The target is an acyltransferase from Bacteroidales.

Target sequence: MKGTTFARKKIILGKNVQFGQYCHVDTDITLGNNVLIAGRVCFIDKYGHQFNKVGQTIWDSESKKGETIIIGDDVWICDGAFILSGCRVGNGSILTARSVLTHDIPECEIWGGVPARKIKDRFLNEKDKKEHLNYLNRIRNECRSCSERRF

Starting minibinder: GFDLVIEGDPDDEGTFRTIQLLFDMFLRRMREEVRRNPELRPELQEYFDRMDEVEREFRRGEISRREYIERMNRVFREANEKYERLQQ

The two are predicted to dock like this:
Amino acid sequence: MKGTTFARKKIILGKNVQFGQYCHVDTDITLGNNVLIAGRVCFIDKYGHQFNKVGQTIWDSESKKGETIIIGDDVWICDGAFILSGCRVGNGSILTARSVLTHDIPECEIWGGVPARKIKDRFLNEKDKKEHLNYLNRIRNECRSCSERRF
Amino acid sequence: GFDLVIEGDPDDEGTFRTIQLLFDMFLRRMREEVRRNPELRPELQEYFDRMDEVEREFRRGEISRREYIERMNRVFREANEKYERLQQ
Repeated sequence: MKGTTFARKKIILGKNVQFGQYCHVDTDITLGNNVLIAGRVCFIDKYGHQFNKVGQTIWDSESKKGETIIIGDDVWICDGAFILSGCRVGNGSILTARSVLTHDIPECEIWGGVPARKIKDRFLNEKDKKEHLNYLNRIRNECRSCSERRF
Repeated sequence: GFDLVIEGDPDDEGTFRTIQLLFDMFLRRMREEVRRNPELRPELQEYFDRMDEVEREFRRGEISRREYIERMNRVFREANEKYERLQQ
């Protein structure tokens, strides 16, 4: 095989972002503030090769770049999770260990599994969720470097 | 290629440590590519040397965290441009 080509990566991090060991980043990612990425988390480009042209093998196909993964504020991505390119994880949400995320996670939800599905709401009622999201918005607006960089 | 750009707040201790971890992750990938393709070493060694110098200057307090990030991003960009020319 010809030498390994590393995909172009743009990685934008907010404040209080921590990655565990052995993570893998194969696509553009943007992370908000107060984000915990556990160990062995993989950010995967799902559109490596064009695959639907009759008469063209995968080997001969052109690569298509996947869209950025966008992680909001106050997010926890647990150990060993896989996130496909183009997914967005809403503020306050959690992706459980060893999950494979193929769709967006709304705000303040806990998702898991292969493929990941909603397990439950993070908060007991809508009032608490709204109060938490308002809190997150307030502290985001107080971050000068974050307020100068569009998210 | 080695086209990498990392952005983040250097004044946030946790985020800066994450930035360092990510640069190290991609540097290890670049070194592995040269191990698999030794013909690349003469062409890319200068970029490895420049990354080592950035690290030394940072450890000695000669450059800020912001300068560290800017210089590391620049070295990865230039290494990628060189690599792409070699593939033509």

All structures and binding effects described here are computed predictions, not measurements.

Problem: The binder's strand residue L4 grazes target K9 and I11, and its third-helix Y83 hydrogen-bonds to the backbone of target T4. What does L4F+Y83M do?

Solution: This variant is expected to reduce affinity sharply, and the starting design remains the running best. F4 rests against target K9, M83 finds no steady partner, and contacts with target I11, I12 and C23 disappear elsewhere. Either the bulky ring or the missing hydrogen bond could be responsible.

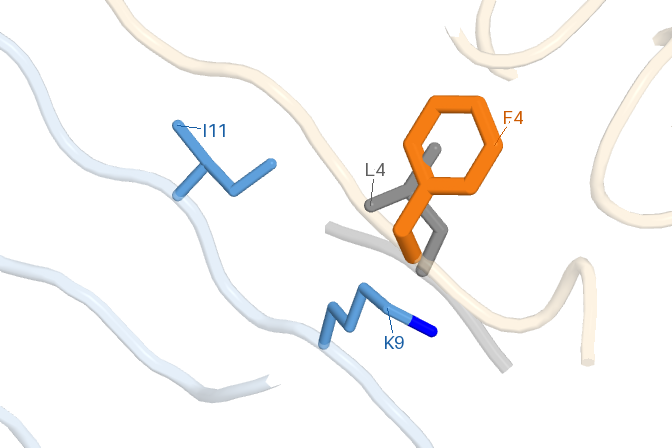
L4F beside target K9 and I11, with the old side chain gray, the new one orange and the target's residues blue. These views use one predicted model apiece and draw its polar contacts as dashes; a bond that most other predictions lack is treated as absent in the text.

Problem: On the binder's first helix, L22 lies against target I11 and F19. R29 hydrogen-bonds to target H24 and the V25 backbone and forms a salt bridge with D26, though it sits near the positive K9. How does L22M+R29K fare?

Solution: It is a predicted loss and is set aside. M22 adds target L13 to its contacts. K29 touches target F6 and holds V25 and D26 but lets go of H24. Lysine offers fewer hydrogen bonds than arginine, which may matter, though the methionine could also contribute.

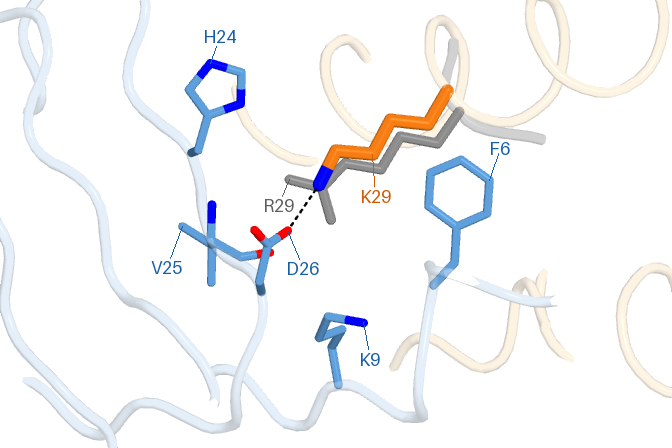
R29K with target F6, K9, H24, V25 and D26.

Problem: What if the binder's L22, against target I11 and F19, is changed alone, with L22I?

Solution: Predicted affinity holds steady, so leucine stays. I22 reaches the same two residues, although binder F26 loses touch with target I11. This hydrophobic patch seems to accept either shape.

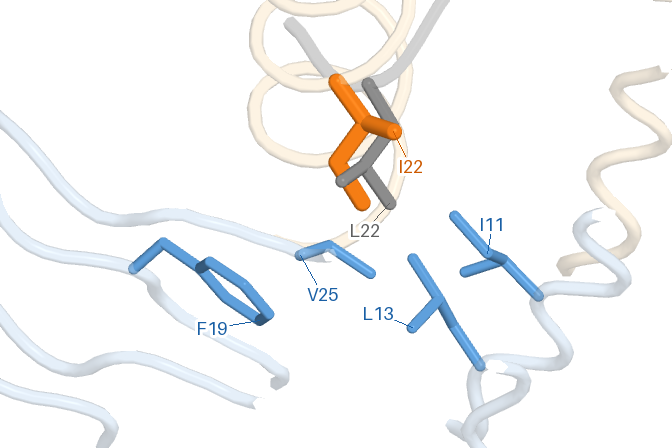
L22I among target I11, L13, F19 and V25.

Problem: Near the end of the binder's third helix, Q87 only brushes target K2. Does Q87L matter?

Solution: No real change is expected, and the swap is not kept. L87 merely brushes target M1 instead, probably too far out on the rim to bury much surface.

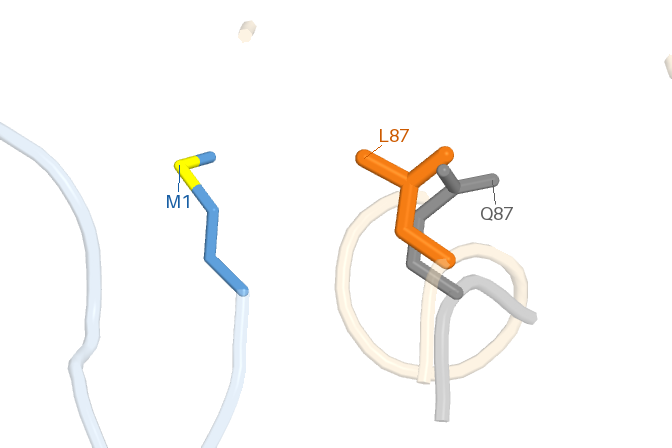
Q87L near target M1, with the old binder laid onto the new pose.

Problem: G14, early in the binder's first helix, makes faint contact with target V17. What comes of G14A?

Solution: The swap is expected to enhance affinity, and this variant becomes the running best. The new methyl group settles against target N16, while binder D9 stops packing against target K15. Alanine also favors a helix more than glycine does, so it may both fill a small gap and steady the helix.

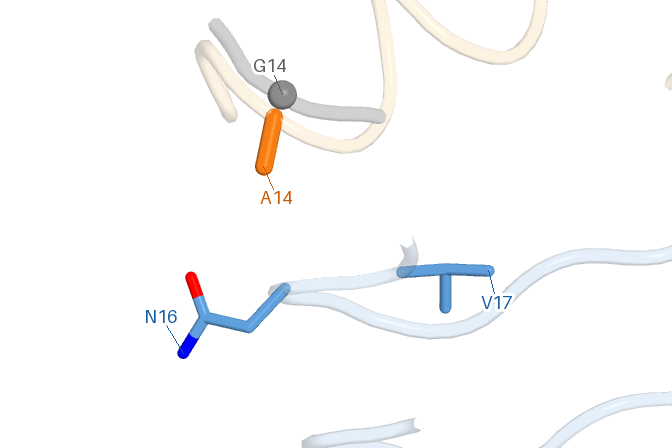
G14A beside target N16 and V17.

Problem: In this running best, the binder's terminal G1 grazes target F6, and Y83 has no steady target contact. What about G1M+Y83T?

Solution: The prediction is essentially unchanged, and neither swap is retained. The binder's M1 lies against target F6, and T83 just reaches the target's own M1. Contacts near mobile chain ends may be worth little.

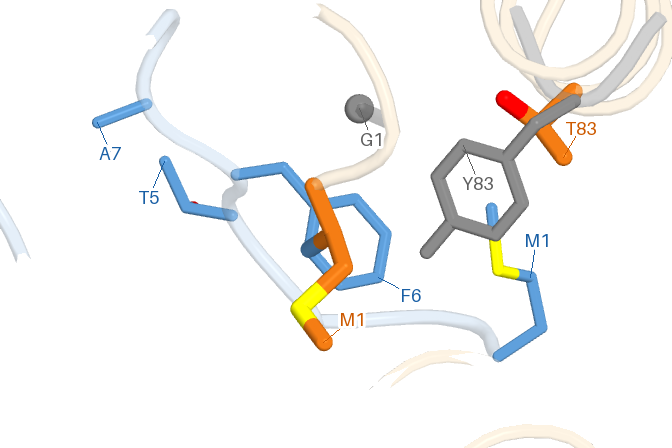
G1M+Y83T with target M1, T5, F6 and A7.

Problem: The binder's first-helix T15 touches target L13 and hydrogen-bonds to the backbone of G14, N16 and V17. Its third-helix R77 sits near the like-charged target R8. How does T15V+R77E turn out?

Solution: The pair is expected to hurt and is dropped. V15 touches target L13 and K15 but makes none of those hydrogen bonds, and E77 finds no lasting partner. Binder D12, A14 and T18 each lose a contact too. The missing threonine hydroxyl is a likely cause.

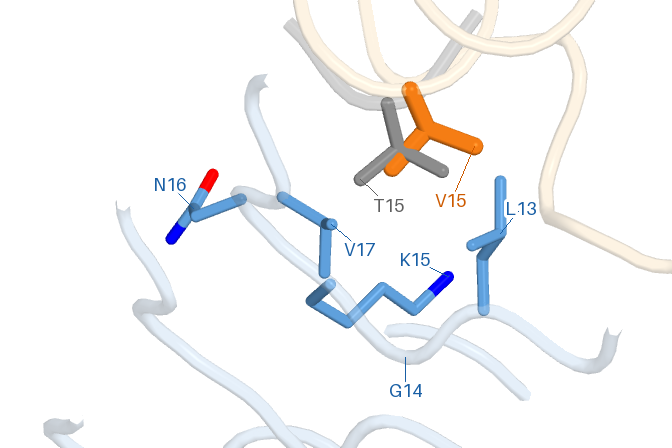
T15V against the target stretch from L13 to V17.

Problem: What does T15V do alone, at this binder position bonded to the target's G14, N16 and V17 backbone?

Solution: A large loss is predicted, so threonine stays. V15 contacts target L13, K15 and V17, but the hydrogen bonds and the same neighboring contacts vanish. Valine is about the size of threonine, which points to the hydroxyl as the important feature. R77E may have softened the previous result by removing repulsion with target R8.

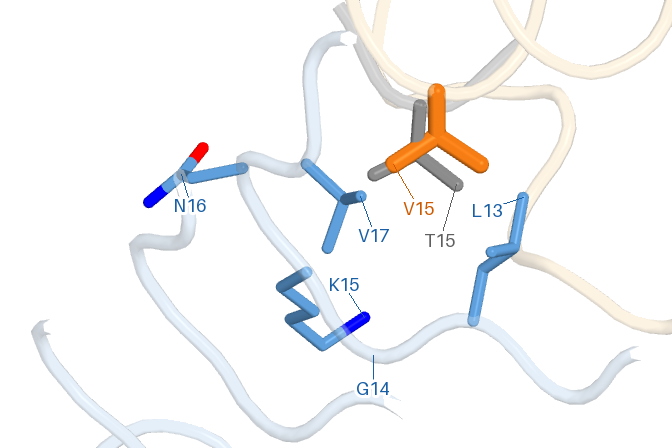
T15V with target L13, G14, K15, N16 and V17.

Problem: Late in the binder's first helix, E33 hydrogen-bonds to target T5. What happens with E33A?

Solution: Affinity is expected to stay level, and the running best stands. A33 trades the hydrogen bond for contact with target F6. The bond may be worth little, or the new packing may offset it.

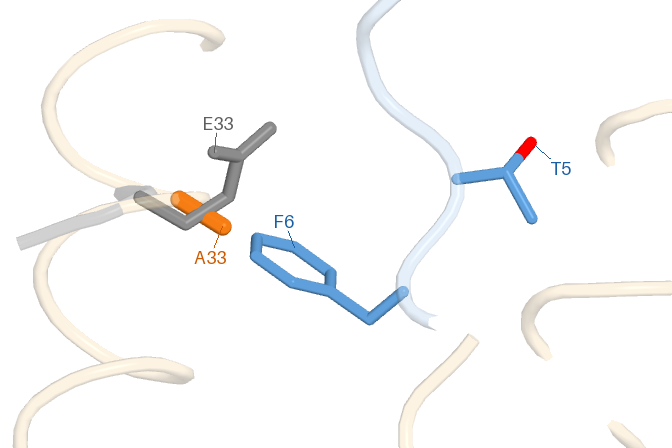
E33A near target T5 and F6.

Problem: The binder's loop residue G8 skims target L13, while R29 holds the target's V25 backbone and D26. What is the effect of G8R+R29Y?

Solution: This variant is expected to hurt badly and goes no further. The new arginine only skims target L13 and S147. Y29 bonds to target H24 and V25 but cannot form the salt bridge. Binder E7 also loses its backbone bonds to target I11 and L13, so replacing the flexible glycine next door may disturb the strand, though the two swaps cannot be separated.

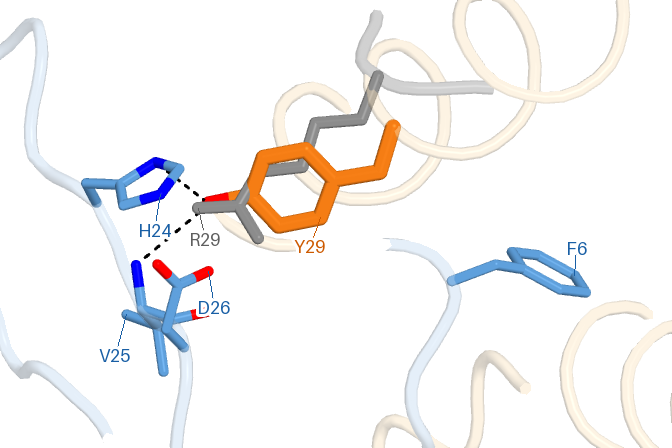
R29Y with target F6, H24, V25 and D26.

Problem: The binder's loop residue D12 touches target K15 and hydrogen-bonds to the N16 backbone. How does the longer D12E compare?

Solution: The prediction is for reduced affinity, so aspartate remains. E12 still touches target K15 but misses the hydrogen bond. Binder A14 and T18 lose contacts with target N16 and V17, though I19 gains one with L13. Since the charge is unchanged, the extra carbon probably misplaces the carboxylate.

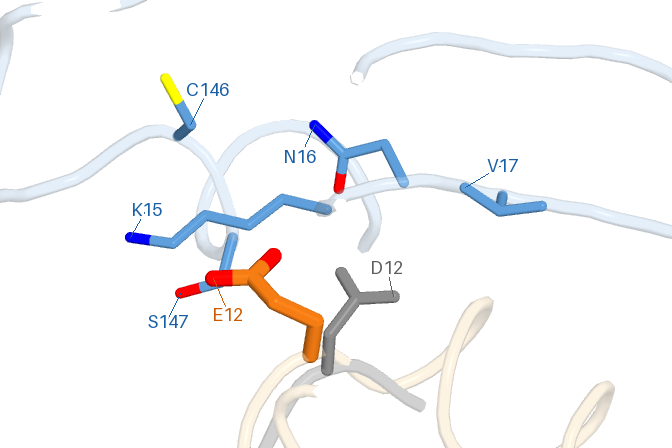
D12E near target K15, N16 and V17.

Problem: Like T15, the binder's T18 bonds to target backbone, in its case at V17 and F19, and it also lies against L13, V17 and F19. What follows from T15Y+T18L?

Solution: A steep loss is predicted, and both threonines stay. Y15 bonds to the backbone of target L13 and G14, while L18 keeps only nonpolar contacts with L13 and F19. The binder shifts, and its strand loses the backbone bond from V5 to target K9. The larger side chains probably cannot sit as close to the target, though neither is tested alone.

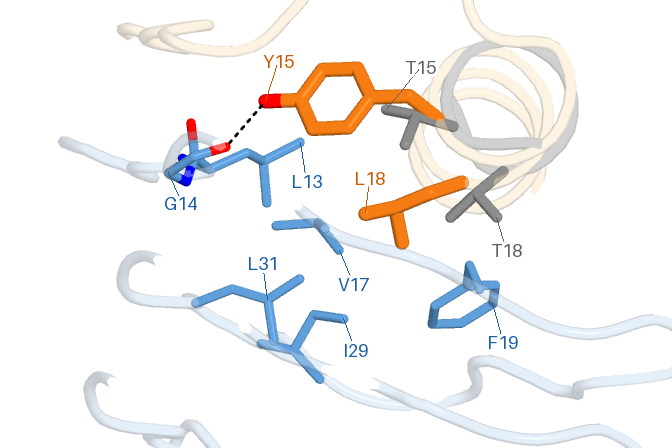
T15Y+T18L near target L13, G14, V17 and F19, with the old binder laid onto the new pose.

Problem: Binder R29 engages target V25 and D26, whereas R66 on the third helix has no regular target partner. What does R29F+R66L bring?

Solution: It is expected to reduce affinity and is not adopted. F29 leans on target F6 but makes neither polar interaction, binder M25 leaves target C23, and L66 stays clear of the target. Position 29 is the likelier cause, although an indirect effect of R66L is possible.

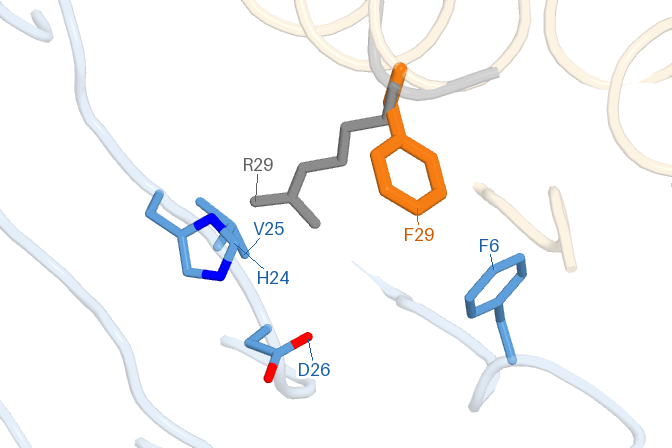
R29F with target F6, H24, V25 and D26.

Problem: The binder's loop residue D9 forms a salt bridge with target K15. What does reversing its charge with D9K do?

Solution: The predicted effect is negligible, and D9 is retained. The new lysine lies along target G14 and K15, while binder A14 loses contact with target N16. The salt bridge appears dispensable, perhaps because water weakens it.

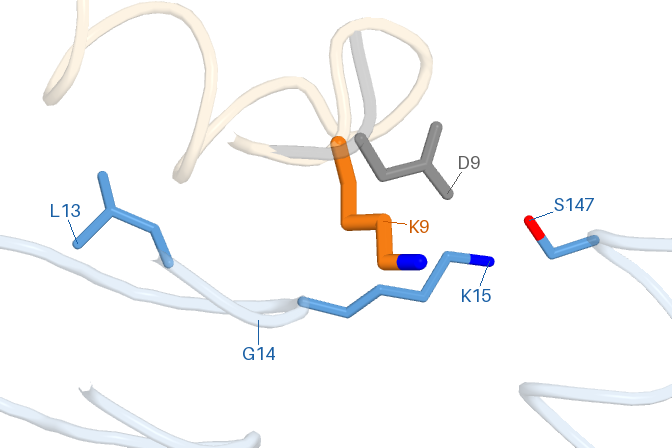
D9K near target L13, G14, K15 and S147.

Problem: Binder D12 touches target K15 and bonds to the N16 backbone. How does the nonpolar D12M fare there?

Solution: Affinity is expected to fall substantially, and the swap is discarded. M12 has no steady contact, and the binder moves toward target F151, losing strand hydrogen bonds to K9 and I11. Together with D12E, this suggests that aspartate's short polar reach helps fix the binder's position.

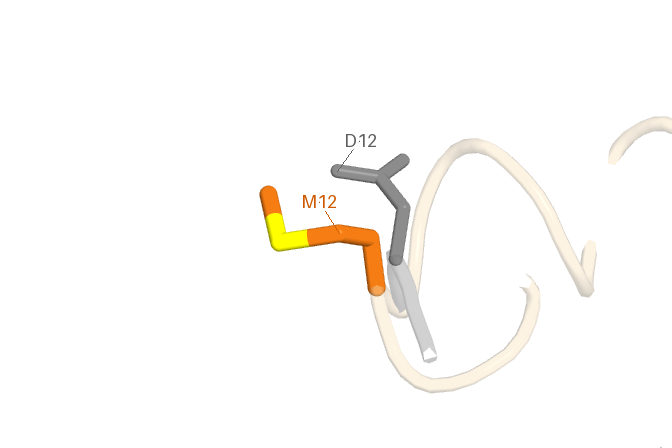
D12M, with the old binder laid onto the new pose and no target residue close enough to draw.

Problem: On the binder's strand, E7 makes backbone hydrogen bonds with target I11 and L13. What about E7L?

Solution: It is predicted to be neutral, leaving the running best as it is. L7 makes the same bonds, probably because they depend on the main chain and leave some freedom in the side chain.

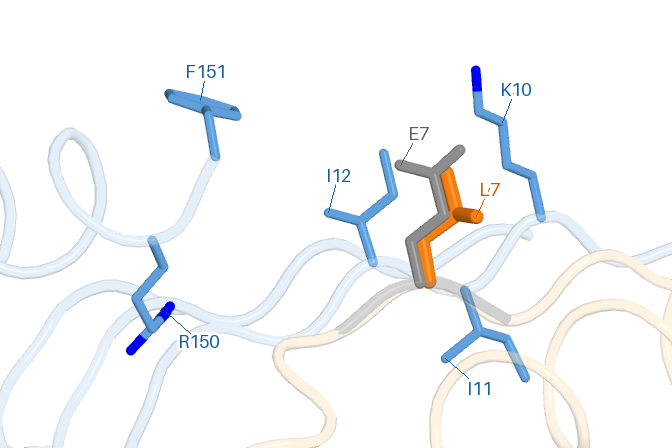
E7L near target K10, I11, I12, R150 and F151.

Problem: In the binder's first helix, A14 rests on target N16, and F26 on target K9, I11 and V25. What results from A14L+F26W?

Solution: The two together are expected to hurt considerably, so neither is kept. L14 still touches target N16, and W26 keeps K9 and V25 but loses I11. Binder T18 loses packing with target V17, while L21 gains F19. Either larger side chain might keep the helix from seating closely.

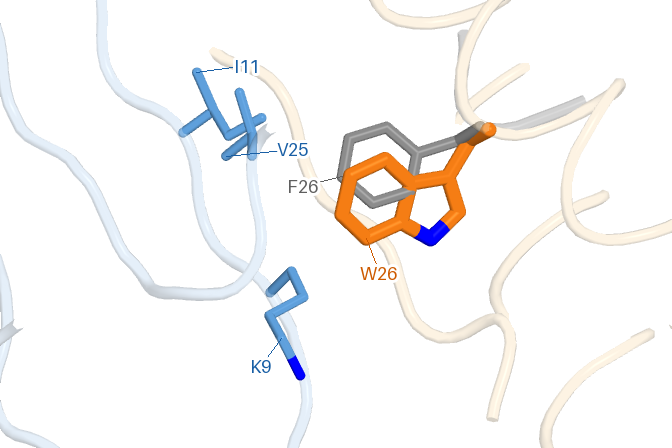
F26W beside target K9, I11 and V25.

Problem: The binder's strand residue I6 sits against target I11. What does I6W change?

Solution: The outcome is a heavy predicted loss, and isoleucine stays. W6 only grazes target L13. The binder shifts so that G1 takes over the backbone bond to target K9 from V5, and E7 loses its bond to I11. Tryptophan seems too bulky for the original strand alignment.

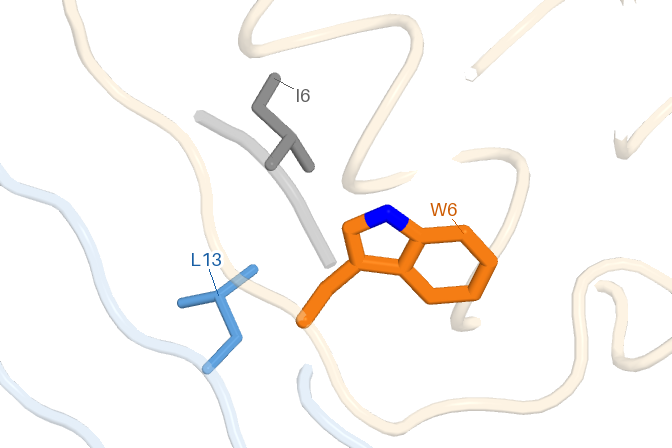
I6W near target L13, with the old binder laid onto the new pose.

Problem: On the binder's strand, D3 packs and forms a salt bridge with target R8 and bonds to the K9 backbone, while L4 touches K9. How does D3F+L4V turn out?

Solution: This variant is expected to help and becomes the running best. F3 gives up the salt bridge but keeps the backbone bond and lies against target R8. V4 touches both target K9 and I11, and binder V5 and R77 gain packing with target K10 and R8, respectively. An aromatic ring can pair well with arginine, and valine suits strands, but the credit cannot be divided between them.

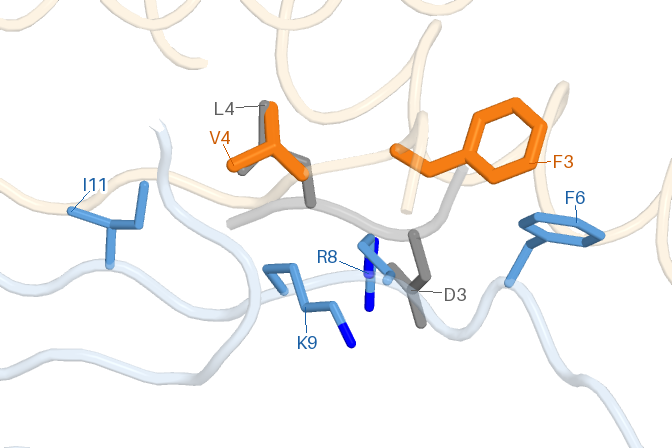
D3F+L4V with target F6, R8, K9 and I11, the old binder laid onto the new pose.

The best design overall carries D3F+L4V+G14A. It is a large predicted gain over the start, with a confidently modelled interface.

Final sequence: GFFVVIEGDPDDEATFRTIQLLFDMFLRRMREEVRRNPELRPELQEYFDRMDEVEREFRRGEISRREYIERMNRVFREANEKYERLQQ

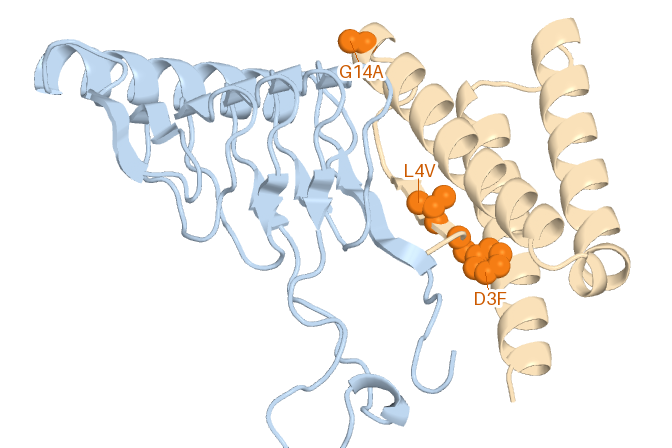
The final complex, with the target pale blue, the binder pale orange and the side chains that differ from the start as orange spheres.

The predictions favor a binder whose strand, at positions 3 to 7, pairs with the backbone of target K9, I11 and L13. Phenylalanine at 3 with valine at 4 suits this strand, as does isoleucine at 6. Tryptophan at 6 is disfavored, and phenylalanine at 4 is suspect.

Along target G14 to F19, they favor short, precisely placed side chains on the binder: aspartate at 12, alanine at 14, and threonine at 15 and probably 18. Avoid lengthening D12 or removing the hydroxyl of T15.

Farther along the binder's helix, leucine or isoleucine at 22 and phenylalanine at 26 cover the hydrophobic patch of target I11, F19 and V25, while arginine at 29 reaches V25 and D26. Every variant replacing F26 or R29 is a predicted loss, though each includes a second swap. Binder positions 1, 9, 33 and 87 and the side chain at 7 appear more forgiving, with no predicted benefit from the swaps tried there.